Engineering an antibody Fv against a peptidase A2 domain

A surface that mixes charged and oily groups poses a chemical problem: a binder must cover the hydrocarbon while compensating any polar group that it strips of water. The site considered here, on a peptidase A2 domain-containing protein from Alicyclobacillus, was such a surface, with acidic loops beside a helix and strands rich in leucine and phenylalanine.

The target sequence was: MSMAIYRGAIQNDTFYFAPLINGTRVHRMILDTGAFELTFTQKVANQLGLPNLGPIQVGGVGGTAQAYRSECEIEINGNRFPKTPCIVDPSFTEGSGLFGLRFFLENKIMLQLDPVKQTLTVSRA

The starting antibody Fv was: VH: EVQLVQSGAEVKKPGSSVKVSCKASGYRDIYVDEHWVRQAPGQGLEWIGEIIPVIDLTKYNQKFKDRATLTVDKSTSTAYMELSSLRSEDTAVYYCARFNLGYRFSGGVVWGQGTLVTVSS VL: DIQMTQSPSSVSASVGDRVTITCKASQSISRYRAWYQQKPGKSPKLLIYKAGKLESGVPSRFSDSGSGTDFTLTISSLQPEDFATYFCQQKSELSTTFGGGTKVEIK

A model of the two together, with the target as the first chain:
């Protein structure tokens, strides 16, 4: 059964949408099914009041980047998901952040991405 | 250690369909991203699509969206790629490739051995 | 779709040479790029994935550099087992695209 349909935008084969997080519609979040963690820029983390729950290193070829763990509340059509784990990465500046797969996998939320309509449909199994 | 074993070579006539299977052996991880890629003789690699079964997400290369169908039988850990309305230019080796989701991408890409599909009249 | 233009199509080299292979994307590539090695009759093998890690077991003579639309694979000192065809890859949410390949062959 469908929970929600996000109308987004596609630019450079990247899908941007606006989920409701900590009561705020966060525009230009990037759907990234190749990433695991929900990740925010520092700017958006400040806007959302995300707590620093301890450091974590995120890695790249030739180096590592310092980030920190946090948590937030995601709401989908009135369904609230409190204490959703996420990461704040001060070195990441693209859009508002990356919406990785962890949240969908852990909550068994199915995804349908329609590139013609530029929509993301989420549903429960 | 996971191995991907694909079905055997096939010879098809134009206009027909082919269904290639890809069976995982060893440990079965439900958090996988299964890709299909083909390689025409002497040519490069061409992505057909991918499926992430646990969240029922399927994506297709626009070129193939009307002719390709990706499915997974979870009970047998077997992925399938079906390509319809075959043409001679569909002659290629078809590969499945599996990625582990999340942070564990390193060492997590496994390719099948390939399946030659020949389309001729 | 994002197209990948790989150059050169082939290169003749000797053991010990530095080899550089370039890929150019038709649009900016943000985070996901990779390099694969393929030997005749074999499936591709992942060498480098820019999502933060070199593939386990890949020798340090292989490296990747670049950003945006341009990136390169460098083999700092070519070894006999490195004669193969190399492919770049980008992966975006809507597409995965490979370069045309570069055959590295013995001089």
């Amino acid at each position: 059964m469908s929970m929600a349909i996000y109308r987004g935008a596609i630019q450079n084969d990247t899908f941007y949408f606006a989920p409701l997080i900590n009561g705020t519609r966060v525009h230009r979040m990037i759907l990234d099914t190749g990433a695991f963690e929900l990740t925010f820029t520092q700017k958006v983390a400040n806007q959302l009041g995300l707590p620093n729950l301890g450091p974590i290193q995120v890695g790249g070829v030739g180096g590592t980047a310092q980030a920190y763990r946090s948590e937030c509340e995601i709401e989908i059509n009135g369904n609230r998901f409190p204490k959703t784990p996420c990461i704040v990465d001060p070195s990441f500046t693209e859009g508002s952040g990356l919406f990785g797969l962890r949240f969908f996998l852990e909550n068994k939320i199915m995804l349908q991405l329609d590139p013609v309509k530029q929509t993301l449909t989420v549903s429960r199994a | 250690e996971v191995q991907l074993v694909q079905s055997g070579a096939e010879v098809k006539k134009p206009g027909s369909s082919v269904k290639v299977s890809c069976k995982a052996s060893g440990y079965r991880d439900i958090y996988v991203d299964e890709h299909w890629v083909r390689q025409a003789p002497g040519q490069g690699l061409e992505w057909i699509g991918e499926i992430i079964p646990v969240i029922d997400l399927t994506k297709y290369n626009q070129k193939f969206k009307d002719r390709a169908t990706l499915t997974v039988d979870k009970s047998t850990s077997t992925a399938y790629m079906e390509l319809s309305s075959l043409r001679s230019e569909d002659t290629a080796v078809y590969y499945c490739a599996r990625f582990n989701l999340g942070y564990r991408f390193s060492g997590g890409v496994v390719w099948g051995q390939g399946t030659l599909v020949t389309v001729s009249s | 779709d994002i197209q990948m233009t790989q150059s050169p199509s082939s290169v003749s080299a000797s053991v010990g040479d530095r080899v550089t292979i370039t890929c150019k994307a038709s649009q900016s590539i943000s985070r996901y790029r990779a390099w694969y090695q393929q030997k005749p009759g074999k499936s591709p093998k992942l060498l480098i994935y820019k999502a933060g890690k070199l593939e386990s077991g890949v020798p340090s003579r292989f490296s990747d550099s670049g950003s945006g639309t341009d990136f390169t694979l460098t083999i700092s000192s070519l070894q006999p087992e490195d004669f193969a065809t190399y492919f770049c890859q980008q992966k975006s949410e809507l597409s995965t695209t490979f370069g045309g390949g570069t055959k590295v062959e013995i001089k």

HC and LC denote the binder's heavy and light chains, and numbering runs sequentially along each chain instead of following an antibody convention. All structures and binding outcomes below were predicted by computer, and none was measured. Each step made one or more replacements in the baseline, the best design up to that point.

1. LC Y32V replaced a CDR-L1 tyrosine that lay against target D32 and hydrogen-bonded to it. All told, the variant was predicted to bind far more weakly, and the baseline stood. The complex could not be modelled reliably. Valine has neither the hydroxyl nor the reach of tyrosine, so the aspartate probably lost an important partner.

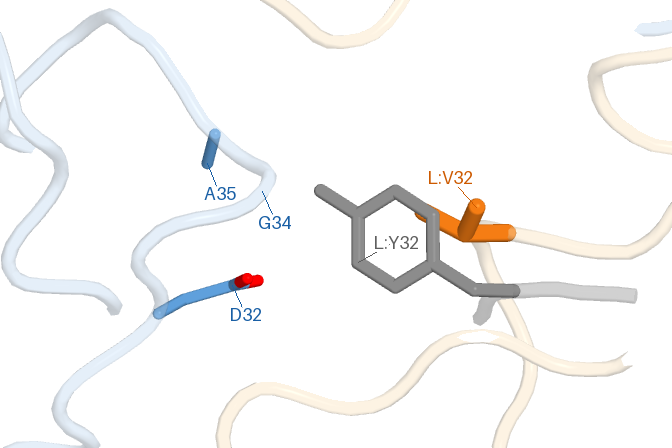
LC Y32V is overlaid near target D32, G34 and A35, with the old side chain gray, the new one orange and target residues blue. Dashes in these pictures mark polar contacts in a single prediction; the text goes by what most predictions agree on, which may be fewer bonds.

2. HC G102R and HC S106Y enlarged two CDR-H3 residues. The glycine had grazed target F36, and the serine had made no lasting contact. The model's best guess was that the pair greatly weakened binding, so it was dropped. No dependable pose emerged. The added bulk may have crowded the loop, but this step could not separate the two effects.

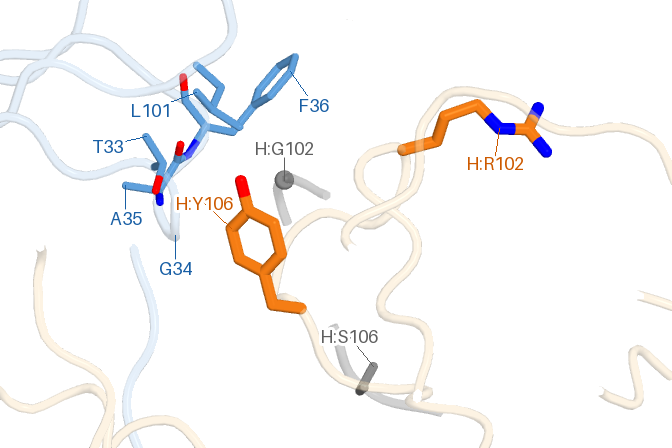
HC G102R and HC S106Y are overlaid near target T33, G34, F36 and L101.

3. HC Y103L changed a CDR-H3 residue with no steady contact, while LC E93L changed a well-connected one in CDR-L3. The glutamate had touched target L31, hydrogen-bonded to target T33 and paired backbones with target D13, although it sat near the like charge of target D32. The predicted binding verdict was much worse, and neither replacement was kept. With the binder's placement uncertain, the cause could have been lost hydrogen bonds, an altered CDR-H3 shape, or both.

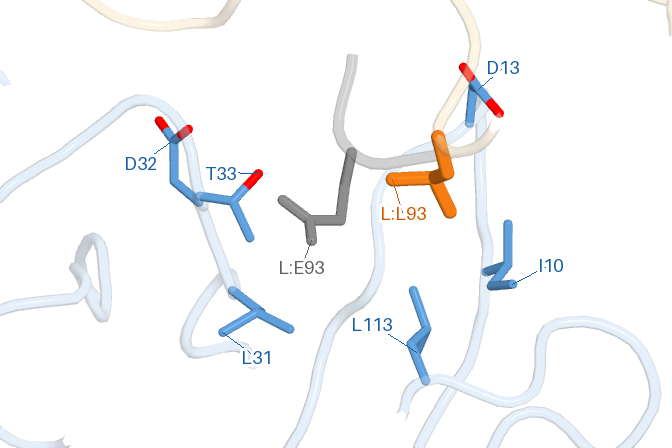
LC E93L is shown with target D13, L31, D32, T33 and L113.

4. HC L57Y, in CDR-H2, came with LC K53H, in CDR-L2. The leucine had rested on target T33 and L111, whereas the lysine had no regular partner. So altered, the binder was expected to bind far less readily, and the baseline was retained. No trustworthy complex was obtained. Tyrosine may have been too large for the leucine's space, though a contribution from the histidine could not be excluded.

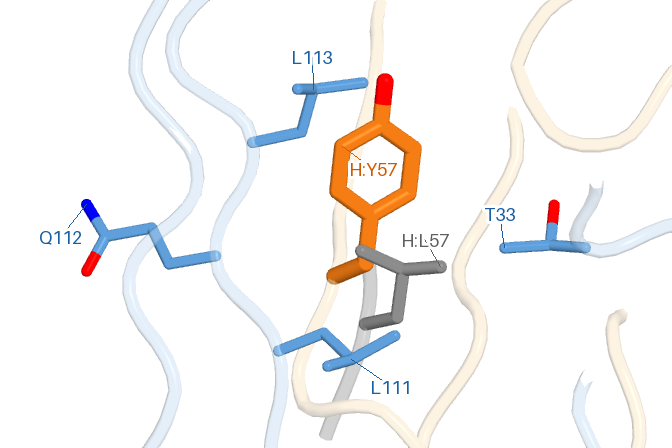
HC L57Y is overlaid near target T33, L111, Q112 and L113.

5. HC D56N neutralized a CDR-H2 aspartate lying against target M110, and HC R104E reversed the charge of a CDR-H3 residue with no stable contact. In a word, predicted binding was better, and both entered the baseline. The asparagine still met M110, while the glutamate reached target F36 and E37, hydrogen-bonding to the backbone of the latter. An amide is cheaper to desolvate than a carboxylate, so either that saving or the new contacts might have explained the gain.

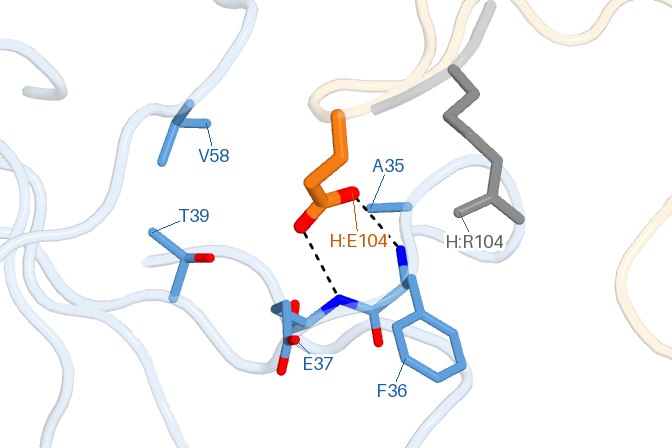
HC R104E is overlaid near target A35, F36 and E37.

6. LC R31Y replaced the CDR-L1 arginine that formed salt bridges with target D32 and E94. The prediction flagged a large possible loss of affinity, and the arginine stayed. The variant found no convincing position on the target. Neutral tyrosine cannot balance two carboxylates, which suggested that positive charge mattered here.

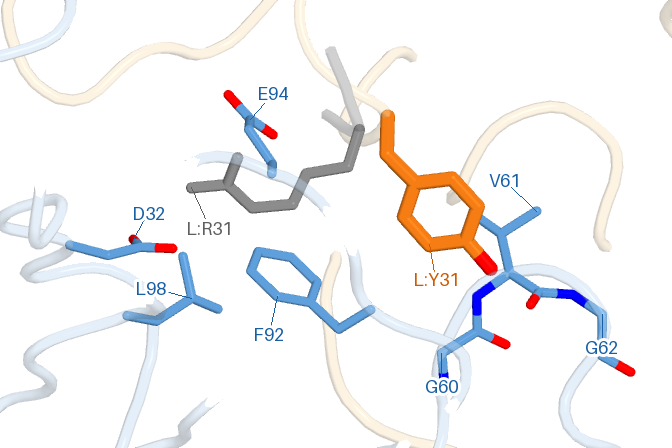
LC R31Y is overlaid near target D32, F92, E94 and L98.

7. HC I55Y altered a CDR-H2 isoleucine that nestled against target F104 and L111 and shared a backbone hydrogen bond with L111. All told, the variant was computed to bind far more weakly and was set aside. Its contacts could not be assigned with confidence. A long ring with a polar tip probably fitted this hydrophobic patch poorly and may have forced the backbones apart.

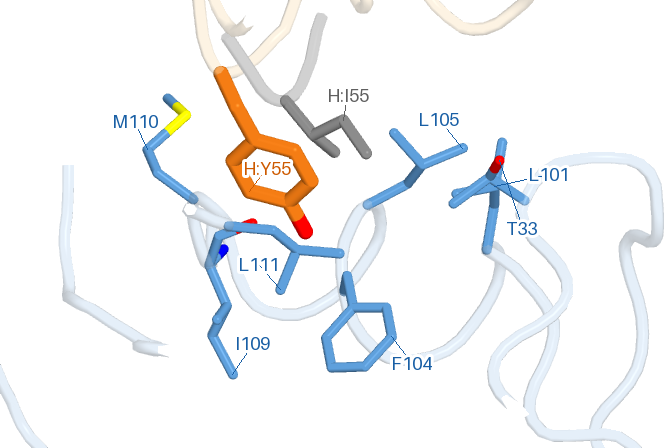
HC I55Y is overlaid near target L101, F104, L105 and L111.

8. LC S28N and LC L94F were made together. The CDR-L1 serine had only brushed target N12, but the CDR-L3 leucine had fitted among target I10, D13, L113 and P115, with a backbone hydrogen bond to D13. The computed estimate was that the pair sharply weakened binding, and the baseline held. No reliable arrangement was found. Crowding by phenylalanine was a plausible cause, although it was not tested alone.

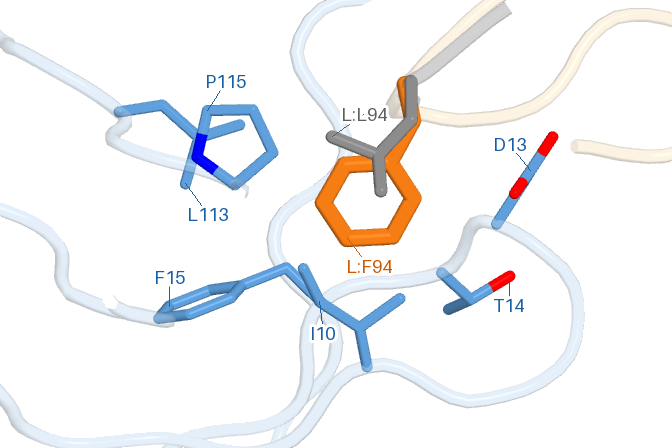
LC L94F is overlaid near target I10, D13, L113 and P115.

9. LC S92Y put a large aromatic residue where a CDR-L3 serine had touched target D13. The verdict on predicted binding was a steep decline, so serine was retained. The model gave no clear binding geometry. Both residues carry a hydroxyl, which made size the likelier difficulty beside this target loop.

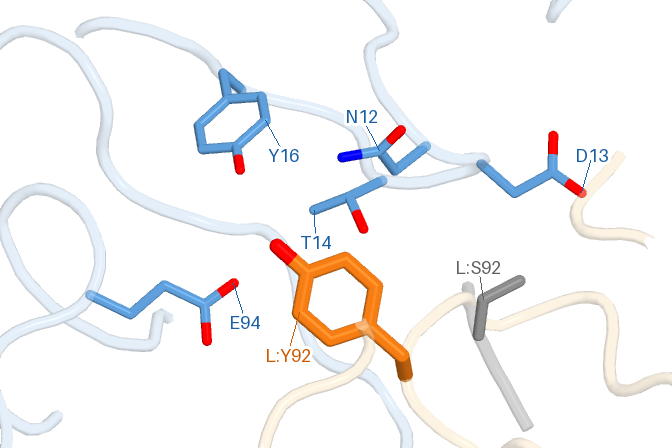
LC S92Y is overlaid near target N12, D13 and T14.

10. HC G102R returned, now with LC A51G in CDR-L2. In this baseline the HC glycine skimmed target G34, and the LC alanine had no consistent contact. With these replacements the binder was predicted to bind more readily, and both were carried forward. The arginine lay against target F36, while LC G51 still had no target partner. HC I55 gained target L101 and I109, and HC L57 gained target T33. Meanwhile, LC E93 and LC S95 lost hydrogen bonds to target D13, and LC L94 lost touch with target L113. Arginine's long chain and flat tip suit aromatic surfaces, but an indirect benefit from LC G51 was also possible. Evidently the arginine could be accommodated in a setting different from that of step 2.

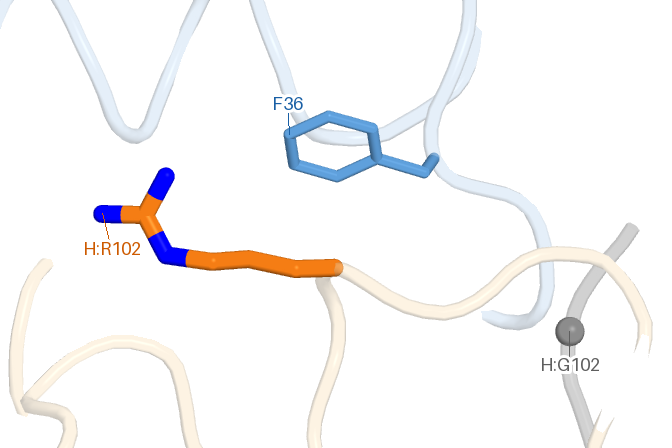
HC G102R is overlaid beside target F36.

11. HC S106Y was made alone, at a serine that still lacked a steady contact. Summed up in a word, the binding prediction was worse, and the replacement was discarded. The tyrosine reached target G34, but HC I55 lost target L101. The new contact may have shifted the binder at the expense of better packing elsewhere, and this tyrosine may likewise have contributed to the result of step 2.

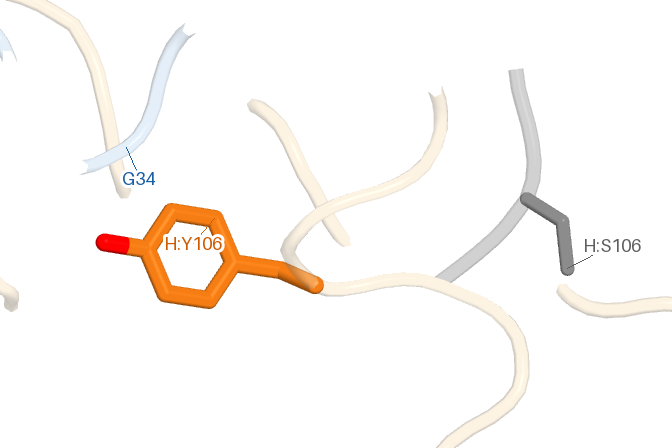
HC S106Y is overlaid beside target G34.

12. LC E93L was also revisited alone. The glutamate still touched target L31 and hydrogen-bonded to target T33, close to the negative charge of target D32. The calculation flagged a possible affinity gain, and leucine joined the baseline. It settled against target F15 and L113, although HC L57 lost target T33, LC I2 lost target D13, and LC S28 lost a backbone hydrogen bond to target N12. Relief of repulsion and new hydrophobic packing probably outweighed the forfeited bonds. The contrast with step 3 could have reflected either HC Y103L or the earlier baseline, in which LC E93 still paired backbones with target D13.

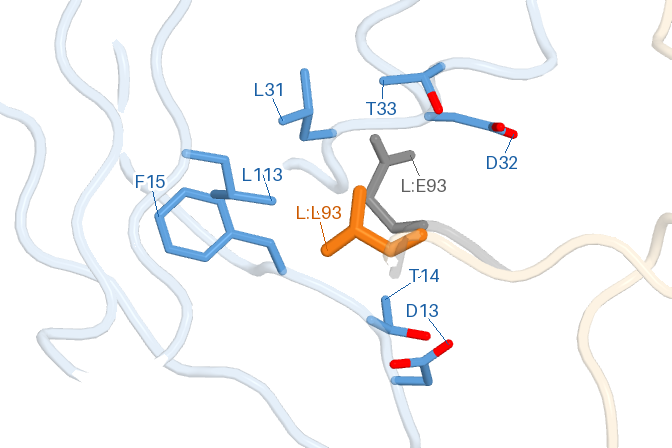
LC E93L is shown with target F15, L31, D32, T33 and L113.

13. LC S92G removed the side chain of a serine that by now both touched and hydrogen-bonded to target D13. All told, the variant was predicted to bind about as well as before, and the baseline kept its serine. Glycine scarcely met D13, but LC I2 regained that residue, LC K91 reached target G34 and LC L93 reached target I10. These gains may have offset the loss. Taken with step 9, the result suggested that small size mattered more here than the hydroxyl.

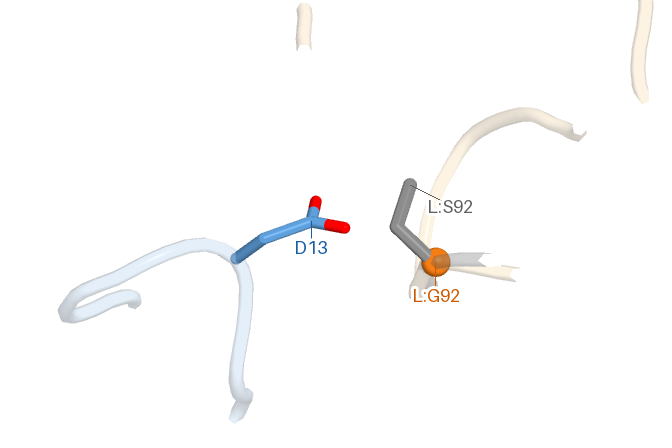
LC S92G is shown with target D13.

14. HC R28S, HC V54G and HC I55V shortened three side chains. The CDR-H1 arginine had no persistent contact, and the valine had leaned on target L105. The isoleucine had touched target L101, F104, L105, I109 and L111, with its backbone bonded to L111. The model's estimate was that the trio strengthened binding, and all were adopted. HC G54 made only glancing contacts, while HC V55 kept F104, L105, L111 and the backbone bond. Nearby, HC I30 gained target L105, HC I52 gained target L101, and HC Y31 hydrogen-bonded to target E106. A slimmer CDR-H2 may have let its neighbors approach the helix, but no single replacement could be credited.

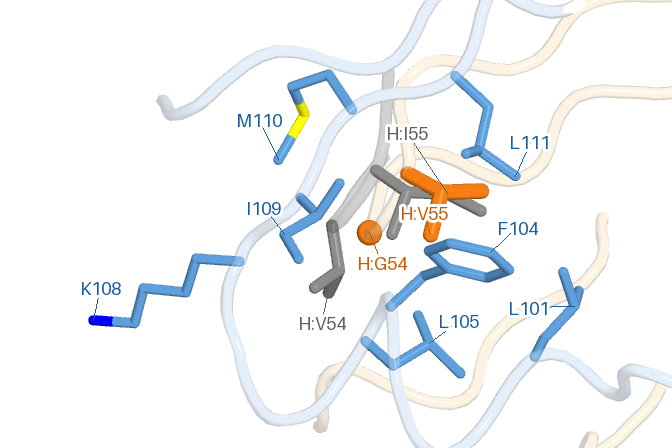
HC I55V and HC V54G are shown with target L101, F104, L105, I109, M110 and L111.

15. HC E104G and HC F105Y changed adjacent CDR-H3 residues. The glutamate now only grazed target G34, with which the phenylalanine shared a backbone hydrogen bond. The predicted binding verdict was roughly steady, and the baseline was unchanged. Glycine also grazed G34, tyrosine kept the backbone bond while resting against that residue, and LC K91 gained a hydrogen bond to target T33. Contact made mainly through the backbone probably explained the tolerance.

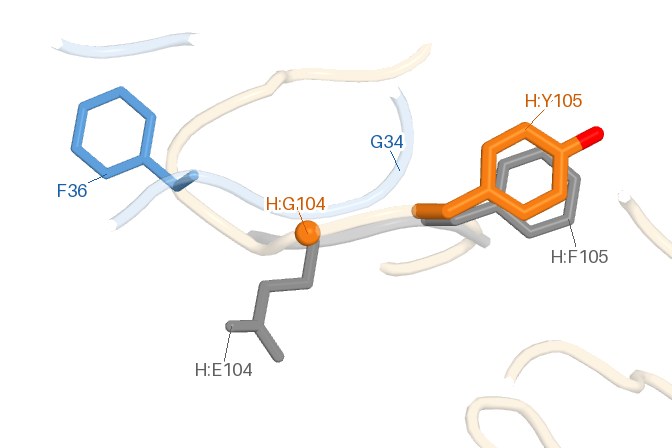
HC F105Y and HC E104G are shown with target G34 and F36.

The best design was the baseline reached in step 14. It carried HC R28S, V54G, I55V, D56N, G102R and R104E, together with LC A51G and E93L. It was predicted to bind far better than the starting Fv, and its interface was modelled with confidence.

Its sequence was: VH: EVQLVQSGAEVKKPGSSVKVSCKASGYSDIYVDEHWVRQAPGQGLEWIGEIIPGVNLTKYNQKFKDRATLTVDKSTSTAYMELSSLRSEDTAVYYCARFNLRYEFSGGVVWGQGTLVTVSS VL: DIQMTQSPSSVSASVGDRVTITCKASQSISRYRAWYQQKPGKSPKLLIYKGGKLESGVPSRFSDSGSGTDFTLTISSLQPEDFATYFCQQKSLLSTTFGGGTKVEIK

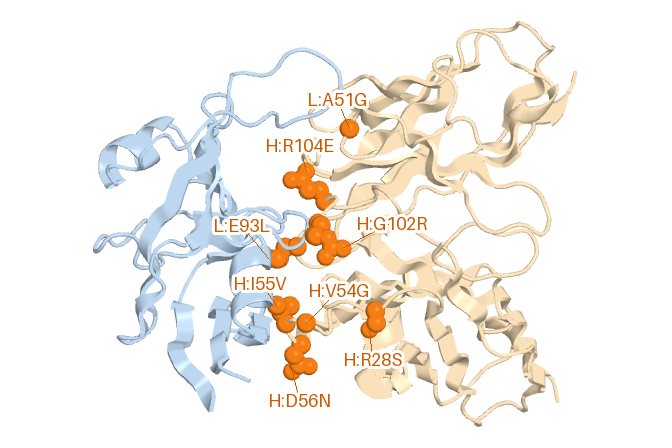
The whole final complex is shown with the target pale blue, the binder pale orange and the side chains that differ from the start as orange spheres.

At the target's acidic loops, the predictions favored a cation at LC 31 to bridge target D32 and E94, a tyrosine at LC 32 to hydrogen-bond with target D32, and a small residue at LC 92 beside target D13. Next to these they favored two leucines, with LC 93 covering target F15, L31 and L113, and LC 94 meeting target D13 and P115.

On the hydrophobic helix and adjoining strand, they favored compact aliphatic residues. HC V55 combined packing with a backbone bond to target L111, while HC I30, Y31, I52 and L101 together covered target L101 and L105. HC N56 met target M110, HC L57 and K59 met target T33, HC R102 lay on target F36, and the backbone of HC 105 bonded to target G34.

The predictions argued against an acid at LC 93, the loss of either LC partner of target D32, and tyrosine at HC 55, HC 106 or LC 92. Aromatic replacements at HC 57 and LC 94 were also suspect, though each was tried only as part of a pair. Overall, they favored matched charge and close fit over added bulk.